Mutating a minibinder against a DUF3108 domain-containing protein

Our target is a DUF3108 domain-containing protein from a Gammaproteobacteria bacterium.

Target sequence: MKKLIIIALVFLCQNSLSNENIIKNVEAKYIFYYKNMEAGKMTLKINTENNKIKISTVYDGNFLAELANRGYREEISHVEINQNIILPKKYMYKDGEESYQAIFNANKVEIIKKNTEPINLNTDEIIYDPISLLLLLMRTYPNFDTKYNVLSKKNIKIYNYNFKENASIKINKLQYHGYSAEYISGNKKNIFFFSKEHKNLMVSTRIMKKGKEKIRIDLSEIKFLN

Starting binder: SIIEELEELIEMVAMGMEFLEALLKDIKEDAEDNKDDDDDDDDDDDNDFFNGFDISKDDIIYFEKKLEELEELFKELEELLKEIENQ

The two are predicted to dock like this:
Amino acid sequence: MKKLIIIALVFLCQNSLSNENIIKNVEAKYIFYYKNMEAGKMTLKINTENNKIKISTVYDGNFLAELANRGYREEISHVEINQNIILPKKYMYKDGEESYQAIFNANKVEIIKKNTEPINLNTDEIIYDPISLLLLLMRTYPNFDTKYNVLSKKNIKIYNYNFKENASIKINKLQYHGYSAEYISGNKKNIFFFSKEHKNLMVSTRIMKKGKEKIRIDLSEIKFLN
Amino acid sequence: SIIEELEELIEMVAMGMEFLEALLKDIKEDAEDNKDDDDDDDDDDDNDFFNGFDISKDDIIYFEKKLEELEELFKELEELLKEIENQ
């Protein structure tokens, strides 16, 4: 009896400590291409403190992107994890033309922009911002829902993902193996690639329009932090 | 050297012209493909984390003006390079 209880406790402790494939602290850098022309760089940062996660992306366009008035974008998402459920709390967006924030309470969101009336939206399910959704896709393999409510500008959109296991992709002569997630919206298709070798980190995304690749974002550097 | 710096600047301007031409071609192709659709609201495609790079018909005037400015600059820089090389 006592020996079996001790063995069971050891197994339970080891199982709870064996979540090493979950991203907690990382800095990843990507190169952004528009129609195969390098247009800038993006930095993804994930920082975890207990049950709170901060996710940020900073896009710095090069001189080509600056010519197109597309030289900068920053997104920050604050997320809490409650019993393995990812709950967005606050999202901040800024580019060269506008800035806004969104305050989430599960299926409700309030969008706040300077000098405008706040906008309140609801749905029937939890609402994600774009980068908290990316975090979700990196953390919940293989147990994905197929439908997600996502904040898109001033609207909530429903996106259906098709997941493919055993995907592989080659980036700068390096081969990555993992899974992919794609969604189709009208003539647009977005495909994410995640590497199981790197804790399910996103290693590439491709945005296709009418079957043609418009945007490609490829991993260039990874730094996992303790 | 001044000649090397001027050649680099000419190359950057040429890259900028090529990039703006590609963006304008993209907008024109999208406009032709959609002229028989009654879907006027294509701005709802911005749910990815690169929504800030969406280009549309509203950018045409800005891009055409920028392209004209670069074409003029390219011509002026090439003339300057010729003048310096002939000195």

Every structure and outcome here is computed by a prediction model, and nothing is measured in the lab.

1. Where the binder's loop takes aspartate 48 to valine and aspartate 54 to asparagine, predicted affinity climbs. Asp48 only grazes target Pro130 and Tyr183, whereas Val48 packs against target Tyr159. Asn54 keeps the backbone hydrogen bond to target Arg70. A nonpolar side chain plausibly suits these rings better than a charge, though either mutation could be responsible. This variant becomes the current lead.

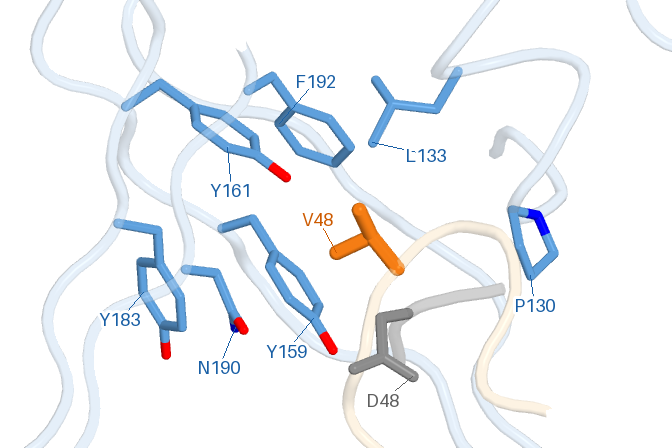
Aspartate 48 to valine near target Pro130, Tyr159 and Tyr183, with the old side chain gray, the new one orange and target residues blue. Here and below, any dashes link polar atoms that lie close in one sampled model; the description keeps to bonds found in a majority of the models.

2. Next we examine leucine 23 to lysine, in helix 1, with phenylalanine 50 to isoleucine, in the loop, and the result is a large predicted loss. Leu23 normally rests on target Tyr34, and Phe50 on target Met42 and Ile217. The variant has no reliable placement, so we can only suspect that adding charge or removing the ring spoils these hydrophobic contacts.

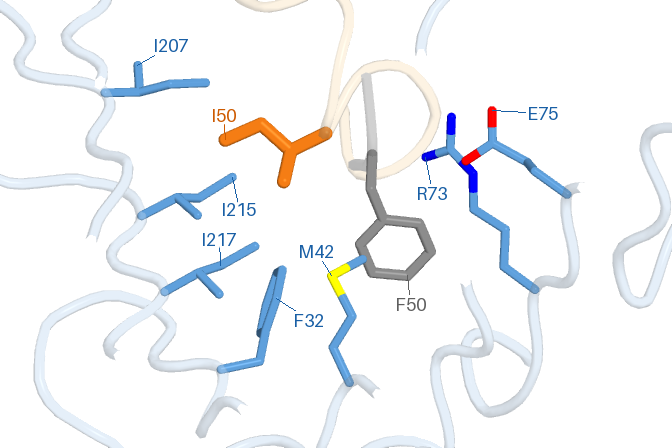
Phenylalanine 50 to isoleucine near target Met42 and Ile217.

3. Grafting aspartate 26 to phenylalanine and aspartate 45 to glutamine onto the current lead greatly loosens its predicted grip. Again the model cannot place the binder confidently. Asp26, in helix 1, hydrogen-bonds to target Tyr34 and forms a salt bridge with target Lys35, and phenylalanine can do neither. That is the likelier cause, since Asp45, in helix 2, only brushes target Ser152.

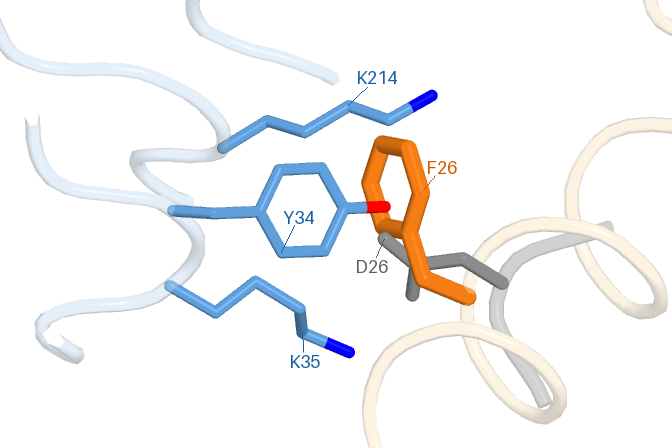
Aspartate 26 to phenylalanine, laid onto the earlier design's pose, near target Tyr34, Lys35 and Lys214.

4. The variant with glycine 52 to isoleucine and isoleucine 55 to phenylalanine, both in the loop, is predicted to bind more strongly. Gly52 hardly reaches the target, but Ile52 packs against target Phe32, Tyr59, Arg70 and Arg73, with a backbone hydrogen bond to Arg70. Position 55 trades target Tyr34 for Ala68 and Arg70. Filling this space seems to outweigh the lost salt bridge between binder Asp59 and target Arg70. Both mutations join the current lead.

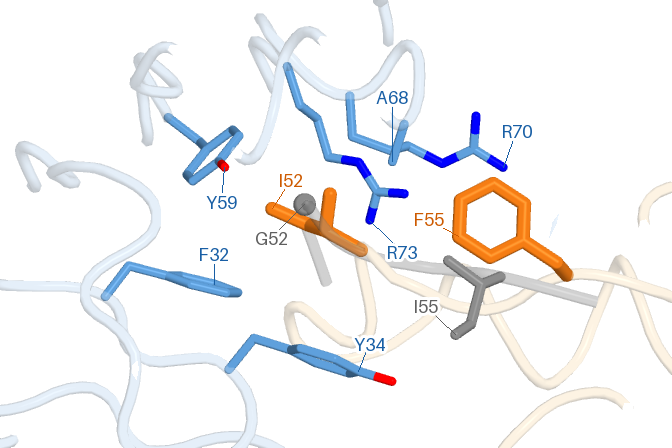
Glycine 52 to isoleucine and isoleucine 55 to phenylalanine among target Phe32, Tyr59, Ala68, Arg70 and Arg73.

5. Should we adopt leucine 20 to alanine and phenylalanine 50 to methionine, we expect the target to be held more weakly. Leu20, in helix 1, is marginal, and alanine gives up its light touch on target Leu67. Met50 keeps target Met42 and Ile217 and reaches Tyr59, but loses Thr57, Ile131, Leu134 and Met202. A flexible chain probably fills this pocket less well than a ring.

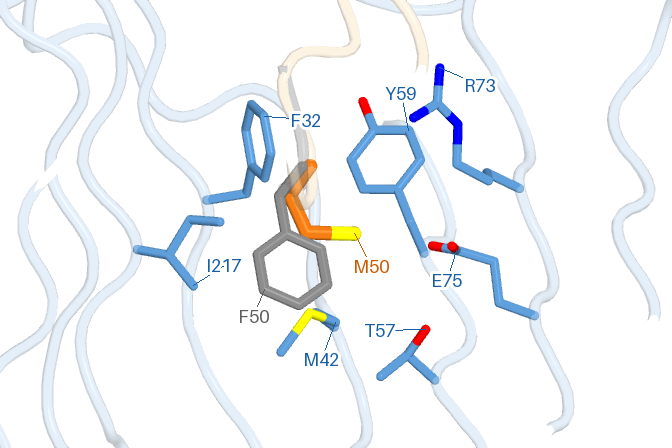
Phenylalanine 50 to methionine near target Met42, Thr57, Tyr59 and Ile217.

6. Now the binder carries aspartate 30 to asparagine and phenylalanine 63 to leucine, and its modelled binding falls below the current lead's. Neutralizing position 30, in helix 1, removes a salt bridge with target Lys209. Leu63, in helix 3, still meets target Ala68. The missing charge is the more visible explanation, although the smaller side chain at 63 may contribute.

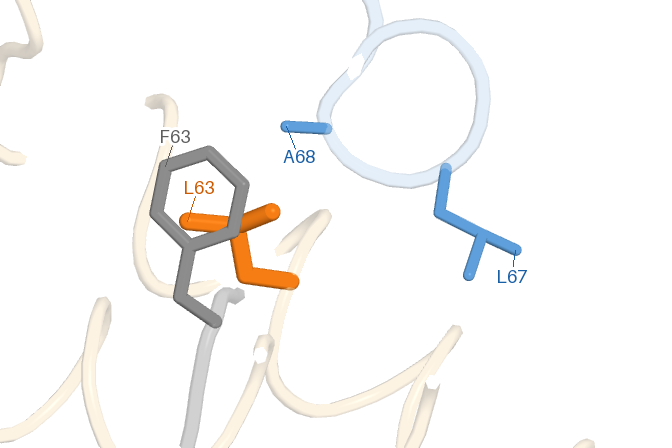
Phenylalanine 63 to leucine beside target Leu67 and Ala68.

7. With asparagine 47 to proline and asparagine 51 to aspartate, predicted affinity is preserved. Pro47, in helix 2, loses the backbone hydrogen bond to target Arg73. In the loop, Asp51 stays against target Ile207, adds Ile215, and replaces a hydrogen bond to Lys214 with salt bridges to Lys188 and Lys214. Gain and loss may cancel, and we keep the current lead.

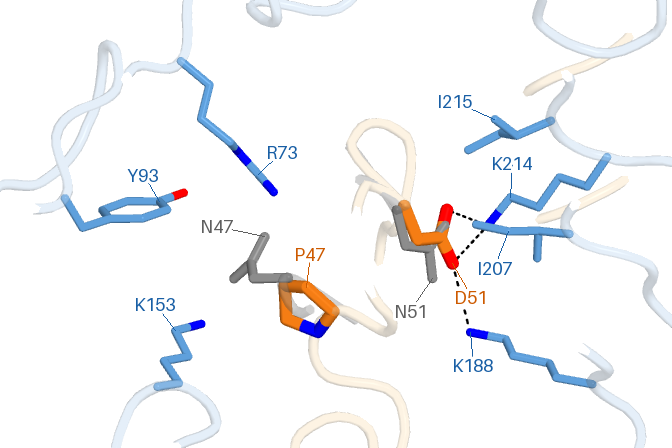
Asparagine 47 to proline and asparagine 51 to aspartate near target Arg73, Lys188, Ile207 and Lys214.

8. For phenylalanine 19 to tyrosine with phenylalanine 49 to leucine, the computed result is a large loss in binding. Tyr19, in helix 1, keeps target Met37 and Leu64 but loses Tyr34. In the loop, Leu49 keeps target Pro130 and Phe192 and gains Leu134, but loses Leu133, Val150 and Tyr159. Both hydrophobic sites may fit phenylalanine best, but we cannot apportion the loss.

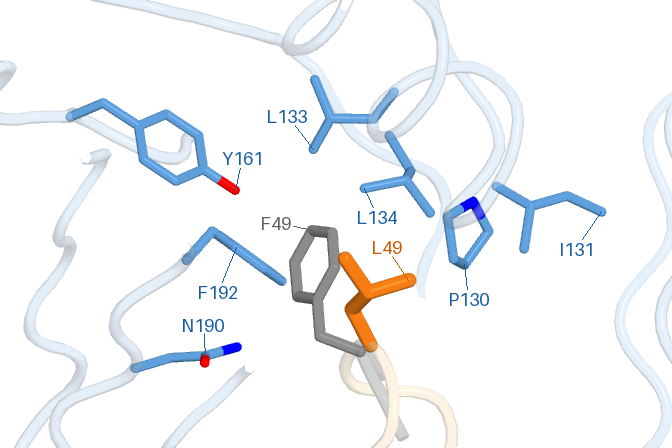
Phenylalanine 49 to leucine among target Pro130, Leu133, Leu134 and Phe192.

9. Grafting on aspartate 45 to glycine and valine 48 to phenylalanine leaves the predicted grip about the same. Gly45 drops the salt bridge that Asp45 now makes with target Lys157. Val48 sits on target Pro130 and Ser152 in the current lead, while Phe48 only skims Tyr159. Those contacts appear dispensable, and the extra bulk brings no evident benefit, so the current lead stands.

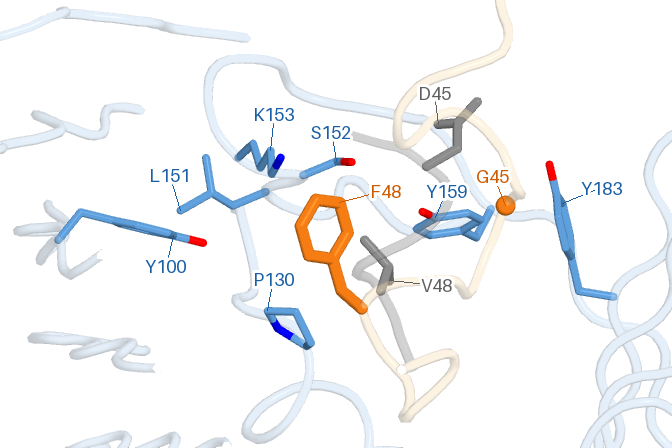
Valine 48 to phenylalanine and aspartate 45 to glycine near target Pro130, Ser152 and Tyr159.

10. The variant with aspartate 44 to glutamate and asparagine 51 to proline probably binds far less strongly. Asp44, in helix 2, hydrogen-bonds to target Ser152 and Asn155 and leans on Lys153, whereas the longer Glu44 meets Lys157 instead. Pro51 gives up target Ile207 and the Lys214 hydrogen bond, and lies against Arg73. Proline also restricts the backbone, which may distort the loop.

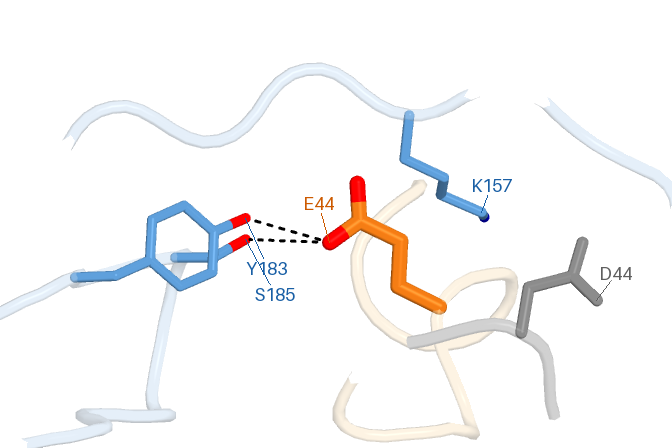
Aspartate 44 to glutamate, with the old binder laid onto the new pose, near target Lys157, Tyr183 and Ser185.

11. If we take methionine 12 to phenylalanine and asparagine 51 to leucine, the target should be held much more weakly, by the model's prediction. Position 12, in helix 1, packs on target Phe63 either way. Leu51 loses target Ile207 and Lys214 and barely reaches Arg73. Taken with the aspartate and proline variants, this suggests that position 51 needs a polar group for that lysine.

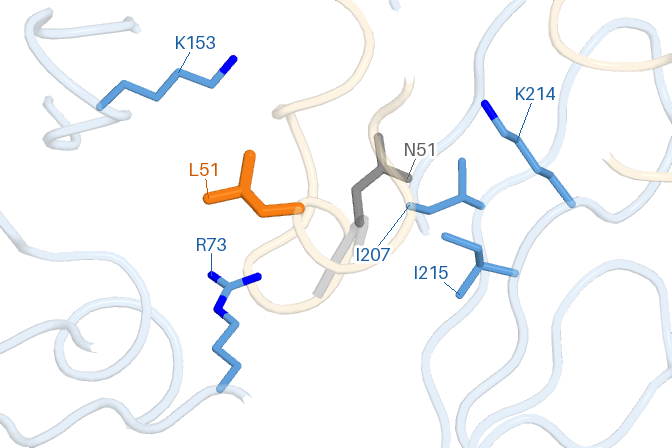
Asparagine 51 to leucine near target Arg73, Ile207 and Lys214.

12. Carrying aspartate 41 to proline and asparagine 47 to serine, the binder matches the current lead in predicted binding. Asp41, in a loop, has only fleeting contact with target Asn155 and Lys157, so proline forfeits little. Ser47 keeps the bond to target Arg73, presumably because it comes from the backbone. We carry neither mutation forward.

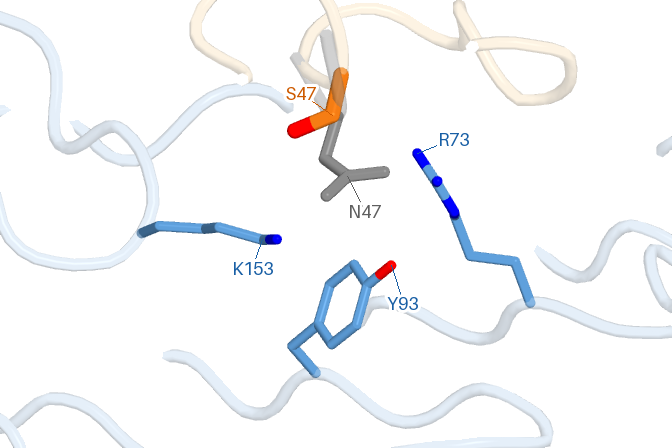
Asparagine 47 to serine near target Arg73, Tyr93 and Lys153.

13. Where we make glutamate 29 to aspartate and phenylalanine 63 to lysine, predicted affinity drops steeply. Position 29, in helix 1, loses only a faint contact with target Lys210, and Lys63 still packs on target Ala68. These contacts do not explain so large a fall. A positive charge may be unwelcome beside this nonpolar patch, or the ring may support the binder's own fold.

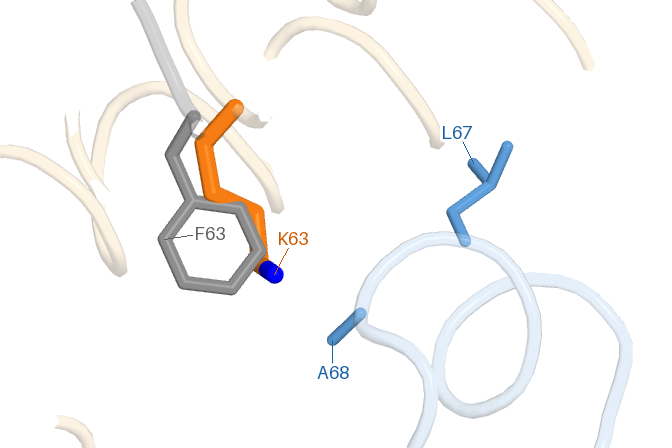
Phenylalanine 63 to lysine beside target Leu67 and Ala68.

14. Testing alanine 22 to phenylalanine with asparagine 47 to aspartate gives a predicted loss. Phe22, in helix 1, replaces a backbone hydrogen bond to target Lys35 with packing on Tyr34, Lys35 and Met37. Asp47 leaves target Arg73 for Lys153. Meanwhile, binder Met15, Phe19 and Asp30 lose target Leu64, Tyr34 and Lys209, respectively, so the new ring may displace its neighbors.

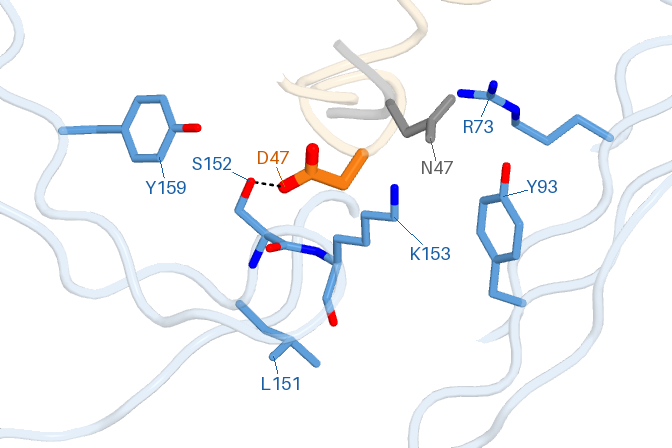
Asparagine 47 to aspartate near target Arg73 and Lys153.

15. Grafting on phenylalanine 19 to leucine and phenylalanine 53 to tryptophan sharply weakens the modelled grip. Leu19, like Tyr19, loses target Tyr34. In the loop, Trp53 keeps the packing on target Phe32, Tyr34, Ala39, Ala65, Ala68 and Arg70, but swaps a backbone hydrogen bond to Lys214 for a hydrogen bond to Tyr59. The binder's pose shifts, perhaps to accommodate the larger ring.

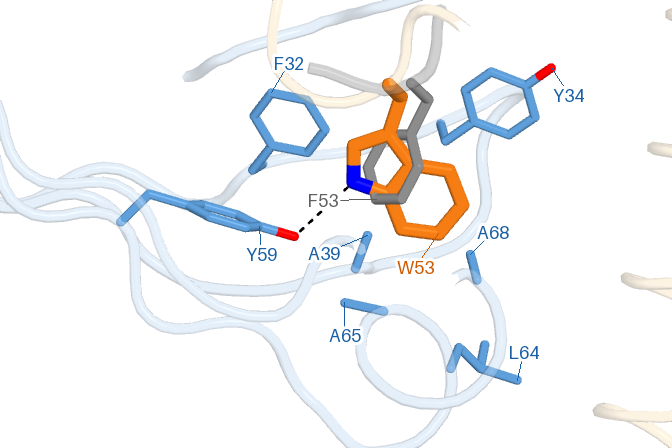
Phenylalanine 53 to tryptophan among target Phe32, Tyr34, Tyr59 and Ala68.

16. The variant with glycine 16 to aspartate and aspartate 43 to serine is expected to bind far less strongly. Position 43, in helix 2, has no lasting target contact in either form. Gly16, in helix 1, lies close to target Leu64 and Leu67. Asp16 presses a charge against Leu67, and binder Met15 loses target Phe63 and Leu64, suggesting that this hydrophobic surface tolerates the intrusion poorly.

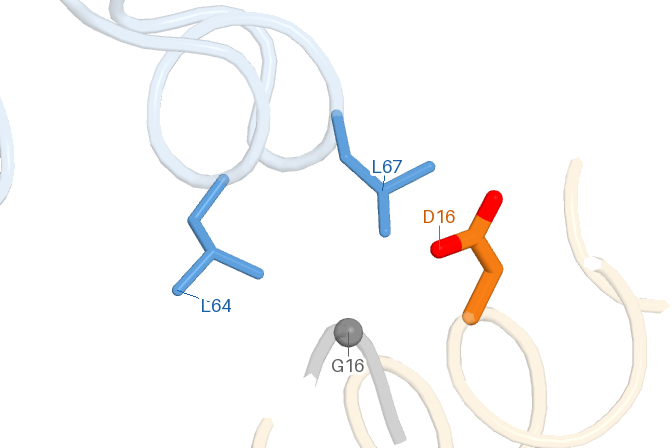
Glycine 16 to aspartate beside target Leu64 and Leu67.

The best design overall is variant 4, which combines Val48, Ile52, Asn54 and Phe55. It has a confidently modelled interface and is predicted to bind far better than the starting binder.

Final binder: SIIEELEELIEMVAMGMEFLEALLKDIKEDAEDNKDDDDDDDDDDDNVFFNIFNFSKDDIIYFEKKLEELEELFKELEELLKEIENQ

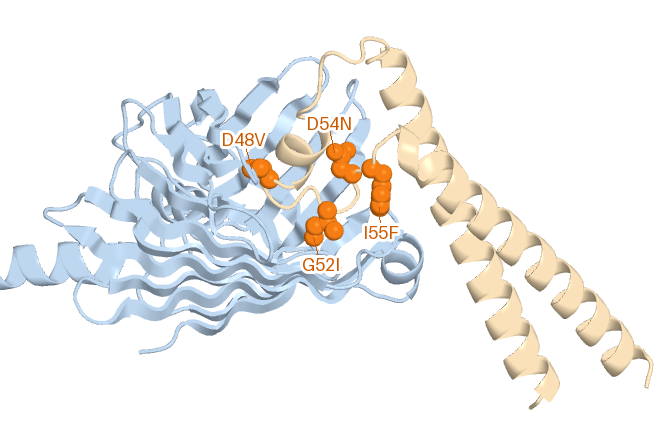
The whole final complex, with the target pale blue, the binder pale orange and side chains that differ from the start as orange spheres.

So what does this target want? Because the mutations come in pairs, preferences at single positions remain inferences. The predictions favor a largely hydrophobic binder loop from 48 to 55. Phe49 packs by target Pro130 and Phe192, Phe50 by Met42 and Ile217, and Phe53 by Phe32 and Tyr34. Ile52 and Phe55 add packing around target Arg70. Position 48 accepts valine or phenylalanine, while 51 does best as asparagine or aspartate, facing target Lys214.

In the binder's helices, the predictions favor Phe19 and Leu23 against target Tyr34, Phe63 against target Ala68, and small residues at 16 and 22. They also favor Asp26 and Asp30 opposite target Lys35 and Lys209, and the short, hydrogen-bonding Asp44. Positions 41, 45 and 47 allow some freedom. The changes to avoid, by these predictions, are charges against the hydrophobic patches, nonpolar replacements at 26 or 51, and substitutes for the phenylalanines at 19, 49, 50, 53 and 63.